# An antibody interface with a PemK/MazF family toxin

A lone aspartate, set in a short helix among basic and nonpolar neighbors, distinguished this site on a type II toxin-antitoxin system PemK/MazF family toxin from a candidate division KSB1 bacterium. The binder was an antibody Fv. All structures and binding effects described here were computed rather than measured.

Target sequence: MRRGEIVLAVLPFTDLSEQKHRPALIVSSDSRIGDDVLVAFVTSYHGQVVFSTEVLLLDSDADFSQTRLKRSSVIKADKLFTIHKDLILGKIGTLSQHLMQQVDQCLRLALEL

Starting design: VH: EVQLVESGGGLVQPGGSLRLSCAASGFTISEYLMSWVRQAPGKGLEWVSVIFLDGETYYADSVKGRFTISRHNSKNTLYLQMNSLRAEDTAVYYCARMKSGGFVWGQGTTVTVSS VL: DIVMTQSPSFLSASVGDRVTITCRASQGLEYDLVAWYQQKPGKAPKLLIYAASELESGVPSRFSGSGSGTEFTLTISSLQPEDFATYYCQQVVNIEHTTFGQGTKLEIK

The predicted pose of the binder on its target:
């Protein structure tokens, strides 16, 4: 599991969804020692307002297919969770370097760095 | 070291009840997804039940309404309460923990349902 | 439920042979989250492969997995005497109703 990978994970919180597992983006450093990873939420895009701390990923974007997400999505760099690696069911896709650079900027903005 | 030790298997008559235990060591069971899987003699693996970190439970259709998965966190022990047992419930029952998209298993305990 | 169907059900091969076991899902899996297990007689199953192609720690590199959608394979590149076992696939996409293949028994000639 590496930074920039999209994984299917069993997350400890639900946002009124009945699903027990959902996509998440690994944002923790690859040099991290231990059994935890830091992930950012990935949610479906339905035309809602996308904030400056979020990255919109349209299913029409050239970079979309390598993510293997099912629909247009929003990467929420301000919704971060630490989860144990054993709660990750597996890698489902990868964010392009281009999109990951956008996520990096959103993370800096969310944390005022 | 991660270890799972099942116990409580035995011979029981149809319609009877039995409770299986799985003692876990090397990890805290409430922090992981835990499951029961069974294997009838000479047959393949059949998923039975799962309990999630938040305590929500799911069951295979073949056992729904008859079996109950639970845990006792201070004892670090997983349970399977089996009621209204049938001959087709005869199997080795394995305790399993989720690990990175697959299960790690105990050695199993044998349940025989016979007149 | 997603039915996982393995083929062949029984396989006989010689030491050094390349062996391939196939697992087919009854519907396309949204994600390629398939695990493979080895089970020897009288023993619990042992995880070999997760997420279709990821090798579990401590598993020999002669084991590999691949596949996507409806079809997944386990390959043993050079069969060894200790590889006599029954092999199972499992879909983990729907973890609240996970299912296993019926098994493939591998015999070494």
């Amino acid at each position: 599991m590496r930074r920039g990978e999209i994984v299917l994970a069993v997350l400890p919180f639900t946002d009124l969804s009945e699903q027990k597992h959902r996509p998440a983006l690994i944002v923790s450093s690859d040099s991290r020692i231990g059994d935890d990873v830091l992930v950012a939420f990935v949610t479906s895009y339905h035309g809602q307002v996308v904030f400056s701390t979020e990255v919109l990923l349209l299913d029409s974007d050239a970079d979309f297919s390598q993510t293997r997400l099912k629909r247009s999505s929003v990467i929420k760099a301000d919704k971060l969770f630490t989860i144990h690696k054993d709660l990750i069911l597996g890698k489902i896709g990868t964010l392009s370097q281009h999109l990951m650079q956008q996520v990096d900027q959103c993370l800096r903005l969310a944390l005022e760095l | 070291e991660v270890q799972l030790v099942e116990s409580g298997g035995g011979l029981v008559q149809p319609g009877g009840s039995l409770r299986l235990s799985c003692a876990a060591s090397g990890f805290t069971i409430s922090e992981y997804l835990m499951s029961w899987v069974r294997q009838a003699p000479g047959k393949g693996l059949e998923w039975v039940s799962v309990i999630f970190l938040d305590g929500e439970t799911y069951y295979a259709d073949s056992v729904k309404g008859r079996f109950t998965i639970s845990r006792h966190n201070s004892k670090n022990t997983l349970y399977l309460q089996m009621n209204s047992l049938r001959a087709e419930d005869t199997a080795v029952y394995y305790c399993a923990r989720m690990k990175s998209g697959g299960f790690v298993w105990g050695q199993g305990t044998t349940v025989t349902v016979s007149s | 439920d997603i039915v996982m169907t393995q083929s062949p059900s029984f396989l006989s091969a010689s030491v050094g042979d390349r062996v391939t076991i196939t697992c087919r899902a009854s519907q396309g899996l949204e994600y390629d989250l398939v695990a493979w297990y080895q089970q020897k007689p009288g023993k619990a199953p042992k995880l070999l492969i997760y997420a279709a192609s990821e090798l579990e720690s401590g598993v020999p590199s002669r084991f590999s997995g691949s596949g996507s959608g409806t079809e997944f394979t386990l390959t043993i590149s050079s069969l060894q005497p200790e590889d006599f076992a029954t092999y199972y696939c499992q879909q983990v996409v729907n973890i609240e109703h996970t299912t296993f293949g019926q098994g493939t028994k591998l015999e070494i000639k």

Numbering is sequential along each chain. Binder residues are marked VH or VL, and unmarked residues belong to the target. Each step was made from, and compared with, the best design so far, called the reference.

Initially, the aspartate, D86, formed a salt bridge with VH R97. VH D54 and VH E56 paired with K20, and VL D32 with R68, while nonpolar side chains met L8, V10, L87 and L89.

## The K20 loop, L89 strand and D86 helix

Step 1 introduced VL E96I in CDR-L3, where the glutamate had only grazed H21. Predicted binding rose, and the variant became the reference. The isoleucine packed against K20, although a backbone hydrogen bond from VH G101 to I88 and a contact from VL L33 to L8 were lost. The gain may have come from covering the lysine's hydrocarbon stem or from removing a poorly used negative charge.

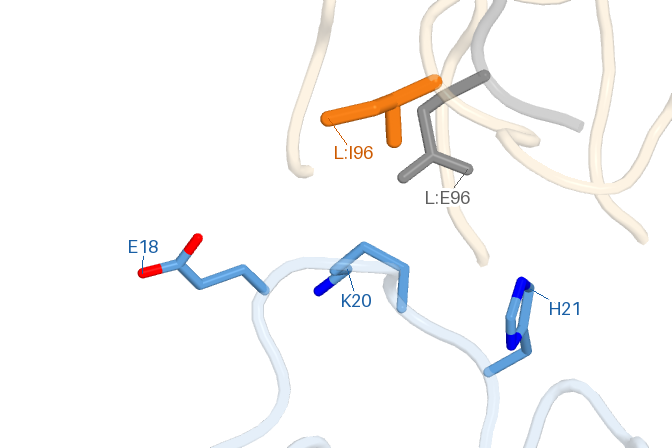
VL E96I is shown near K20 and H21, with the old side chain gray, the new one orange and target residues blue. Throughout, dashed lines are the polar contacts of just the one model drawn; only those that persist from model to model count as bonds in the text.

Step 2, VL L33Y, replaced a CDR-L1 leucine that rested on L89. Modelled affinity decreased sharply, and the leucine was kept. No reliable pose emerged, so contacts could not explain the loss.

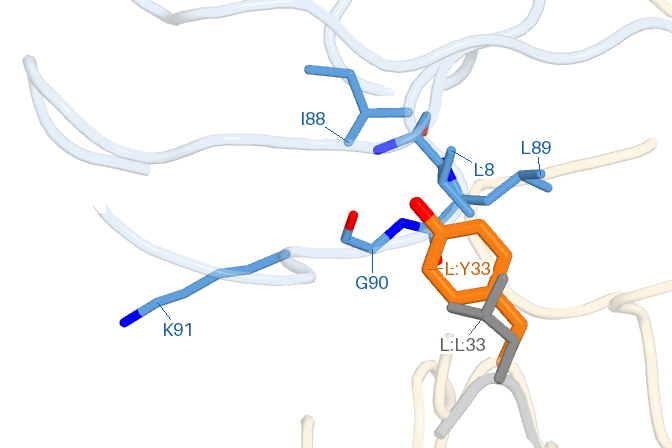
VL L33Y is overlaid on the earlier design's pose beside L8, L89, G90 and K91.

Step 3 tested VH Y32F in CDR-H1, where the tyrosine lay against D86. Binding rose, per the model, and the mutation was carried forward. The phenylalanine contacted H84 and L87 as well as D86, suggesting that the ring settled more fully against the helix without its hydroxyl.

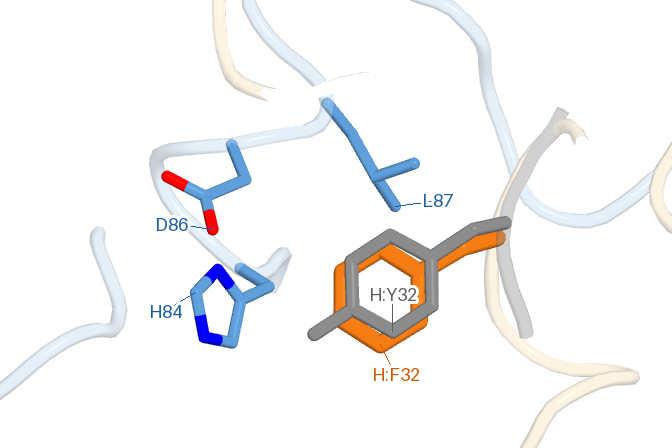
VH Y32F is shown with H84, D86 and L87.

## The nonpolar surface around V10 and L89

Step 4 made VH M98L in CDR-H3, whose methionine spanned V10, L87 and L89. Computed binding stayed about level, and the reference was unchanged. Leucine retained L87 and L89 but no longer reached V10, so an aliphatic contact with the two target leucines appeared sufficient.

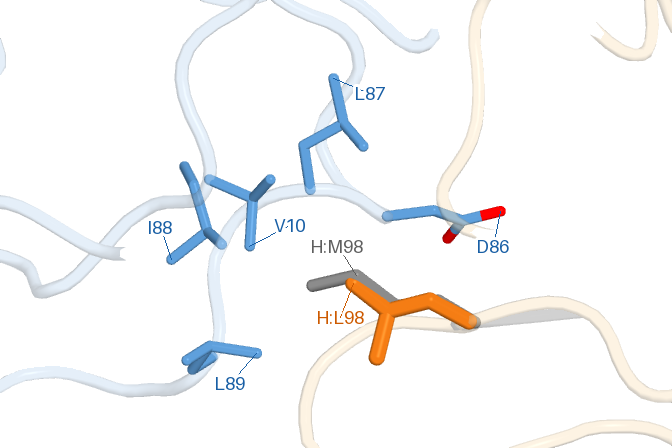
VH M98L is shown with V10, L87 and L89.

In step 5, VH G101M added a side chain where the CDR-H3 backbone hydrogen-bonded to the backbone of L89. Predicted affinity decreased greatly, and the mutation was discarded. The variant could not be placed with confidence. One possibility was that the close approach of the two backbones left no room for a side chain.

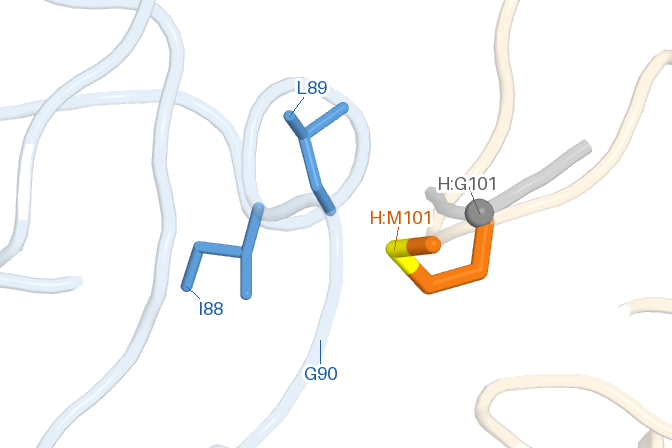
VH G101M is shown beside I88, L89 and G90.

Step 6 tried VL L33W at the leucine resting on L89. Binding dropped in the model, and the reference stood. Tryptophan covered L8 and the strand from L89 to I92, and hydrogen-bonded to the K91 backbone. Elsewhere, VH D54 gained a salt bridge to K20 and VH S100 altered its hydrogen bonding to D86, while VH M98 lost V10 and VH G101 lost its bond to L89. The large ring probably won its contacts at the expense of the CDR-H3 fit.

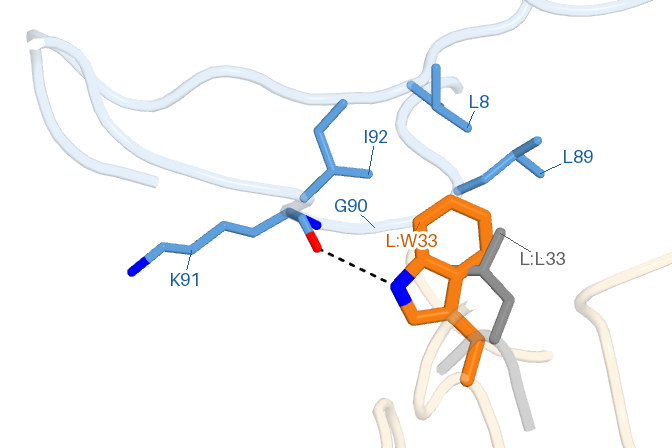
VL L33W is shown with L8 and the strand from L89 to I92.

Step 7, VH L53W, enlarged a CDR-H2 leucine that touched L87. Predicted binding dropped steeply, and the leucine stayed. Tryptophan lay against the loop residues L11 and P12 instead, which suggested that it could not fit the space beside the helix.

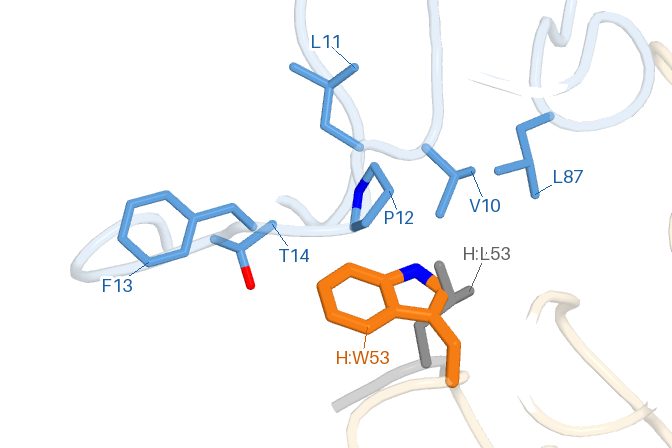
VH L53W is shown near L11, P12 and L87.

Step 8 placed VL A51W in CDR-L2, where alanine had made only slight contact with L89 and G90. Computed affinity decreased, and the mutation was not kept. Tryptophan reached M1, I88, L89 and G90, and VL Y31 exchanged contact with L8 for R68. The indole also hydrogen-bonded to the L89 backbone, while VH G101 lost its own bond there, possibly an unfavorable trade.

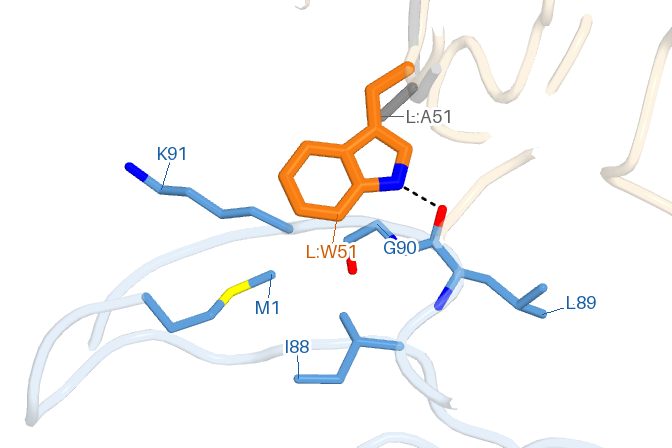
VL A51W is shown with M1, I88, L89 and G90.

## From the D86 helix across to K20 and H21

Step 9 tested VH S100T in CDR-H3, where serine shared a backbone hydrogen bond with D86. Modelled binding rose, and this variant became the reference. Threonine touched M1, bonded to the K85 backbone, and bonded to D86 through both its backbone and its side chain. VH G101 regained its bond to I88, and VL Y31 packed against R68. The added methyl group likely supplied packing and steadied the loop while preserving the hydroxyl.

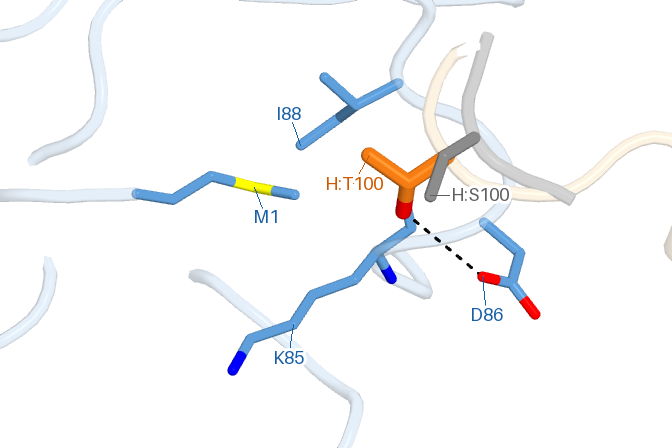
VH S100T is shown with M1, K85, D86 and I88.

Step 10, VL I96K, changed the isoleucine lying against K20. Predicted binding stayed roughly level, and isoleucine was retained. The new lysine also packed against K20 despite their like charges, consistent with a contact made mainly through hydrocarbon.

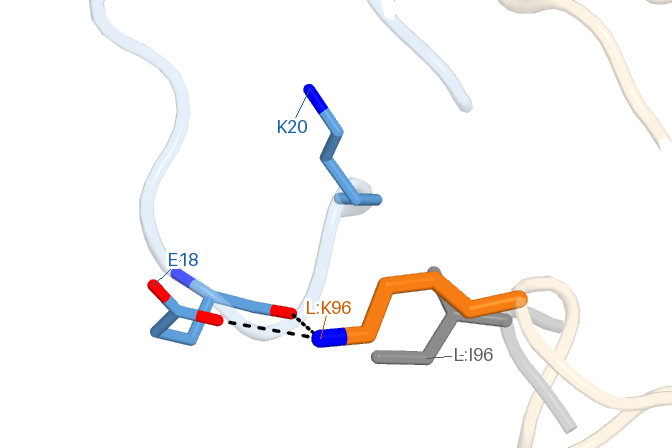
VL I96K is shown near E18 and K20.

In step 11, VH L33G removed a CDR-H1 side chain that only brushed V10. Computed affinity was about maintained, and the reference did not change. Glycine made no stable target contact. Packing was gained elsewhere at L87, V10 and K20, whereas contacts with L89, I88 and R68 were lost. These shifts may have balanced, and the leucine itself seemed to contribute little.

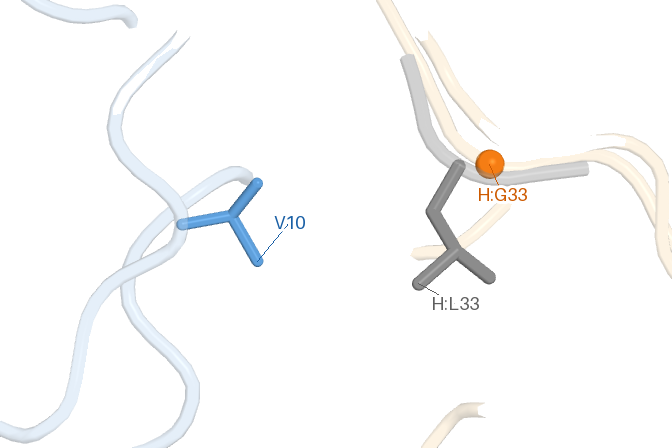
VH L33G is shown beside V10.

Step 12 tried VL I95A in CDR-L3, where isoleucine bridged H21 and L89. Binding dropped, per the model, so isoleucine was kept. Alanine scarcely reached L89 and lost H21, probably leaving a gap between the two strand residues.

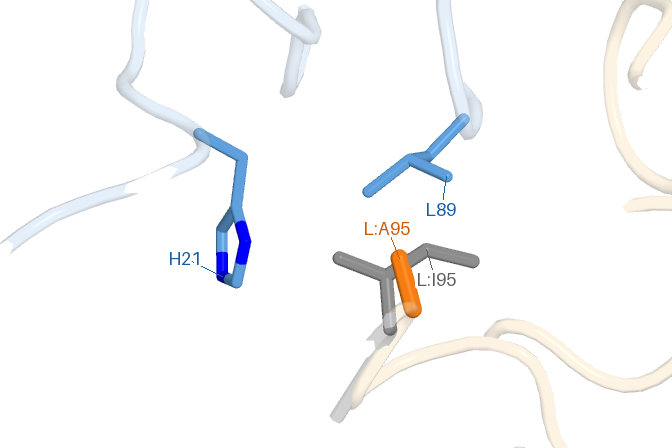
VL I95A is shown with H21 and L89.

## The L89 strand and R68 loop

Step 13 made VH G101Y at the glycine now bonded, backbone to backbone, with I88. Predicted binding dropped sharply, and glycine remained. As with methionine, no dependable pose was obtained, so a lack of room was again plausible but unconfirmed.

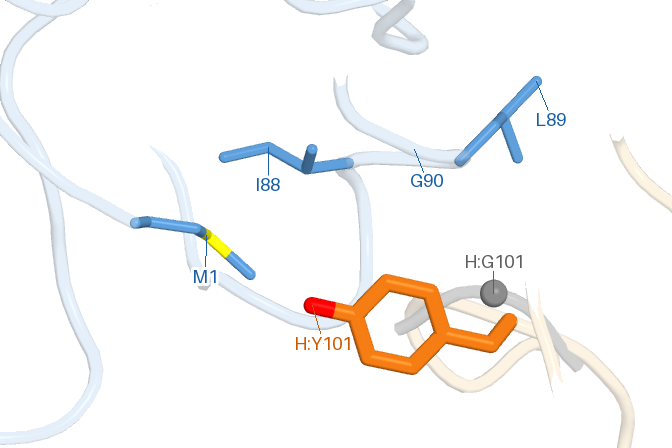
VH G101Y is shown near M1, I88, L89 and G90.

Step 14, VL Y31W, replaced a CDR-L1 tyrosine that lay against R68 and I92 and hydrogen-bonded to the R68 backbone. Modelled affinity decreased, and tyrosine was retained. Tryptophan kept the hydrogen bond and packed against L8, K70 and I92, but VH M98 lost V10 and L87. The larger ring may have shifted the Fv away from that nonpolar surface.

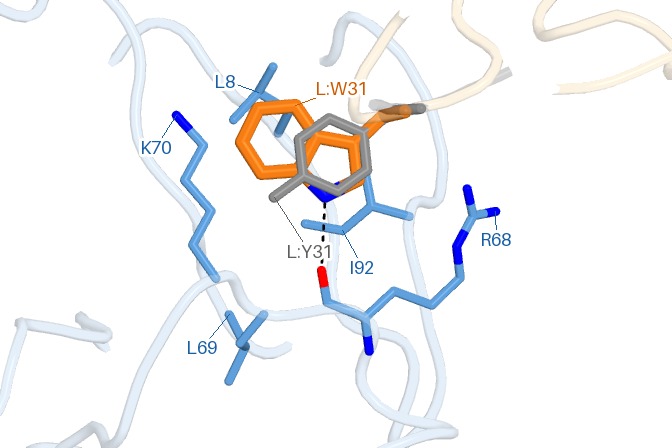
VL Y31W is shown with L8, R68, K70 and I92.

Step 15 tested VL L33K, at a leucine that by then covered L8, L89 and G90. Binding fell steeply in the model, and the mutation was discarded. Lysine bonded to the K91 backbone but packed only against L8, and VH T100 lost its backbone bond to D86. One new hydrogen bond probably could not offset lost packing and a charge on a nonpolar patch.

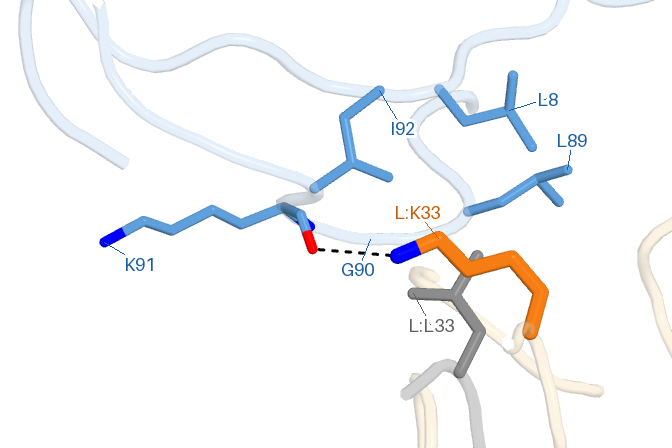
VL L33K is shown with L8, L89, G90 and K91.

In step 16, VH M98Y replaced the methionine that contacted V10, L87, I88 and L89. Computed binding dropped by a large margin, and methionine stayed. Tyrosine retained only L89. Although VH L33 gained V10 and VL I95 gained K20, the backbone bonds of VH T100 to D86 and VH G101 to I88 disappeared, as did VL Y31 packing against R68. The rigid ring apparently fitted poorly where methionine and leucine had both been accommodated.

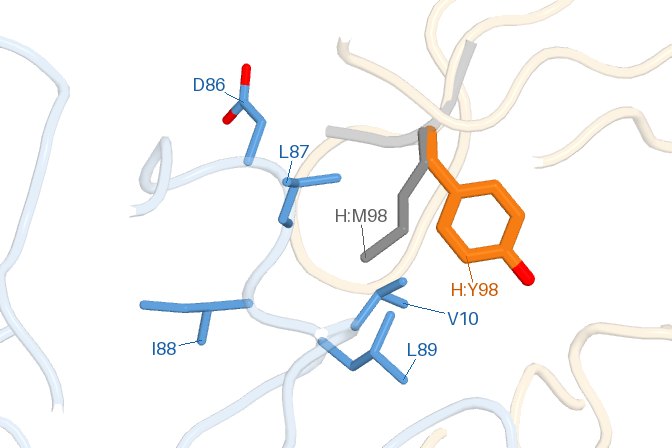
VH M98Y is shown with V10, L87, I88 and L89.

Step 17 repeated VL L33Y on the current reference, whose leucine lay across L8, L89 and G90. Predicted affinity decreased greatly, leaving the reference in place. Tyrosine kept all three contacts and bonded to the backbones of G90 and K91. VH L33 gained V10 and VL I95 gained K20, but VH F52 and VH M98 lost V10, and VH G101 lost its bond to I88. As with tryptophan, added local contacts seemed to come at the cost of the VH fit.

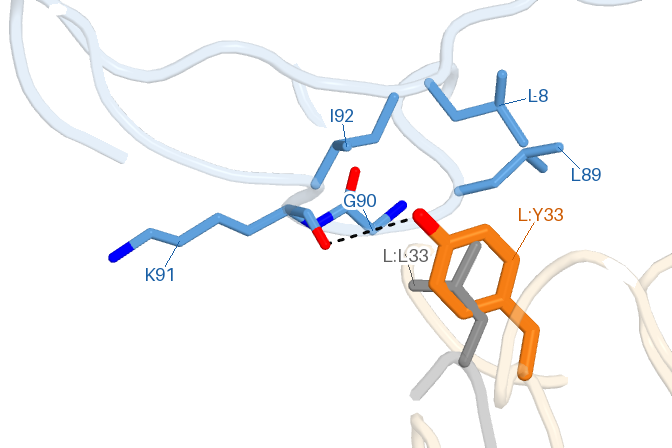
VL L33Y is shown with L8, L89, G90 and K91.

## The whole interface

The best design came from step 9 and combined VH Y32F/S100T with VL E96I. It was predicted to bind far better than the starting design, and its interface was modelled with confidence.

Final design: VH: EVQLVESGGGLVQPGGSLRLSCAASGFTISEFLMSWVRQAPGKGLEWVSVIFLDGETYYADSVKGRFTISRHNSKNTLYLQMNSLRAEDTAVYYCARMKTGGFVWGQGTTVTVSS VL: DIVMTQSPSFLSASVGDRVTITCRASQGLEYDLVAWYQQKPGKAPKLLIYAASELESGVPSRFSGSGSGTEFTLTISSLQPEDFATYYCQQVVNIIHTTFGQGTKLEIK

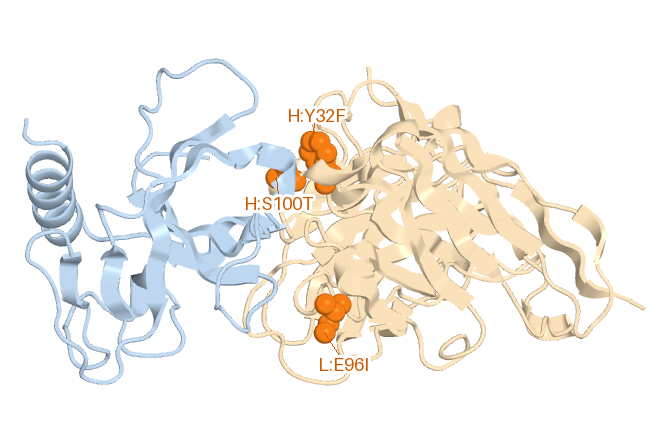
The final complex is shown with the target pale blue, the binder pale orange and the side chains of VH Y32F/S100T and VL E96I as orange spheres.

Around D86, the predictions favored a salt bridge from VH R97, a small branched hydroxyl side chain at VH 100 and a nonpolar ring at VH 32. Glycine at VH 101, whose backbone paired with I88, was strongly preferred to both larger residues tried. The surface formed by L8, V10, L87 and L89 was best matched by medium-sized aliphatic side chains: leucine at VL 33 and VH 53, methionine or leucine at VH 98, and isoleucine at VL 95.

Beside K20, isoleucine or lysine served at VL 96, and beside R68, tyrosine was preferred to tryptophan at VL 31. The acidic VH D54, VH E56, VL E30 and VL D32 complemented the basic loop residues K20, K70 and R68, although neither they nor VH R97 were varied.

The predictions disfavored aromatic bulk at VL 33, VL 51, VH 53 and VH 98, a positive charge at VL 33, and truncation of VL 95. Larger side chains often added contacts yet lowered predicted affinity, most plausibly because they disturbed the fit of CDR-H3 along D86 to L89.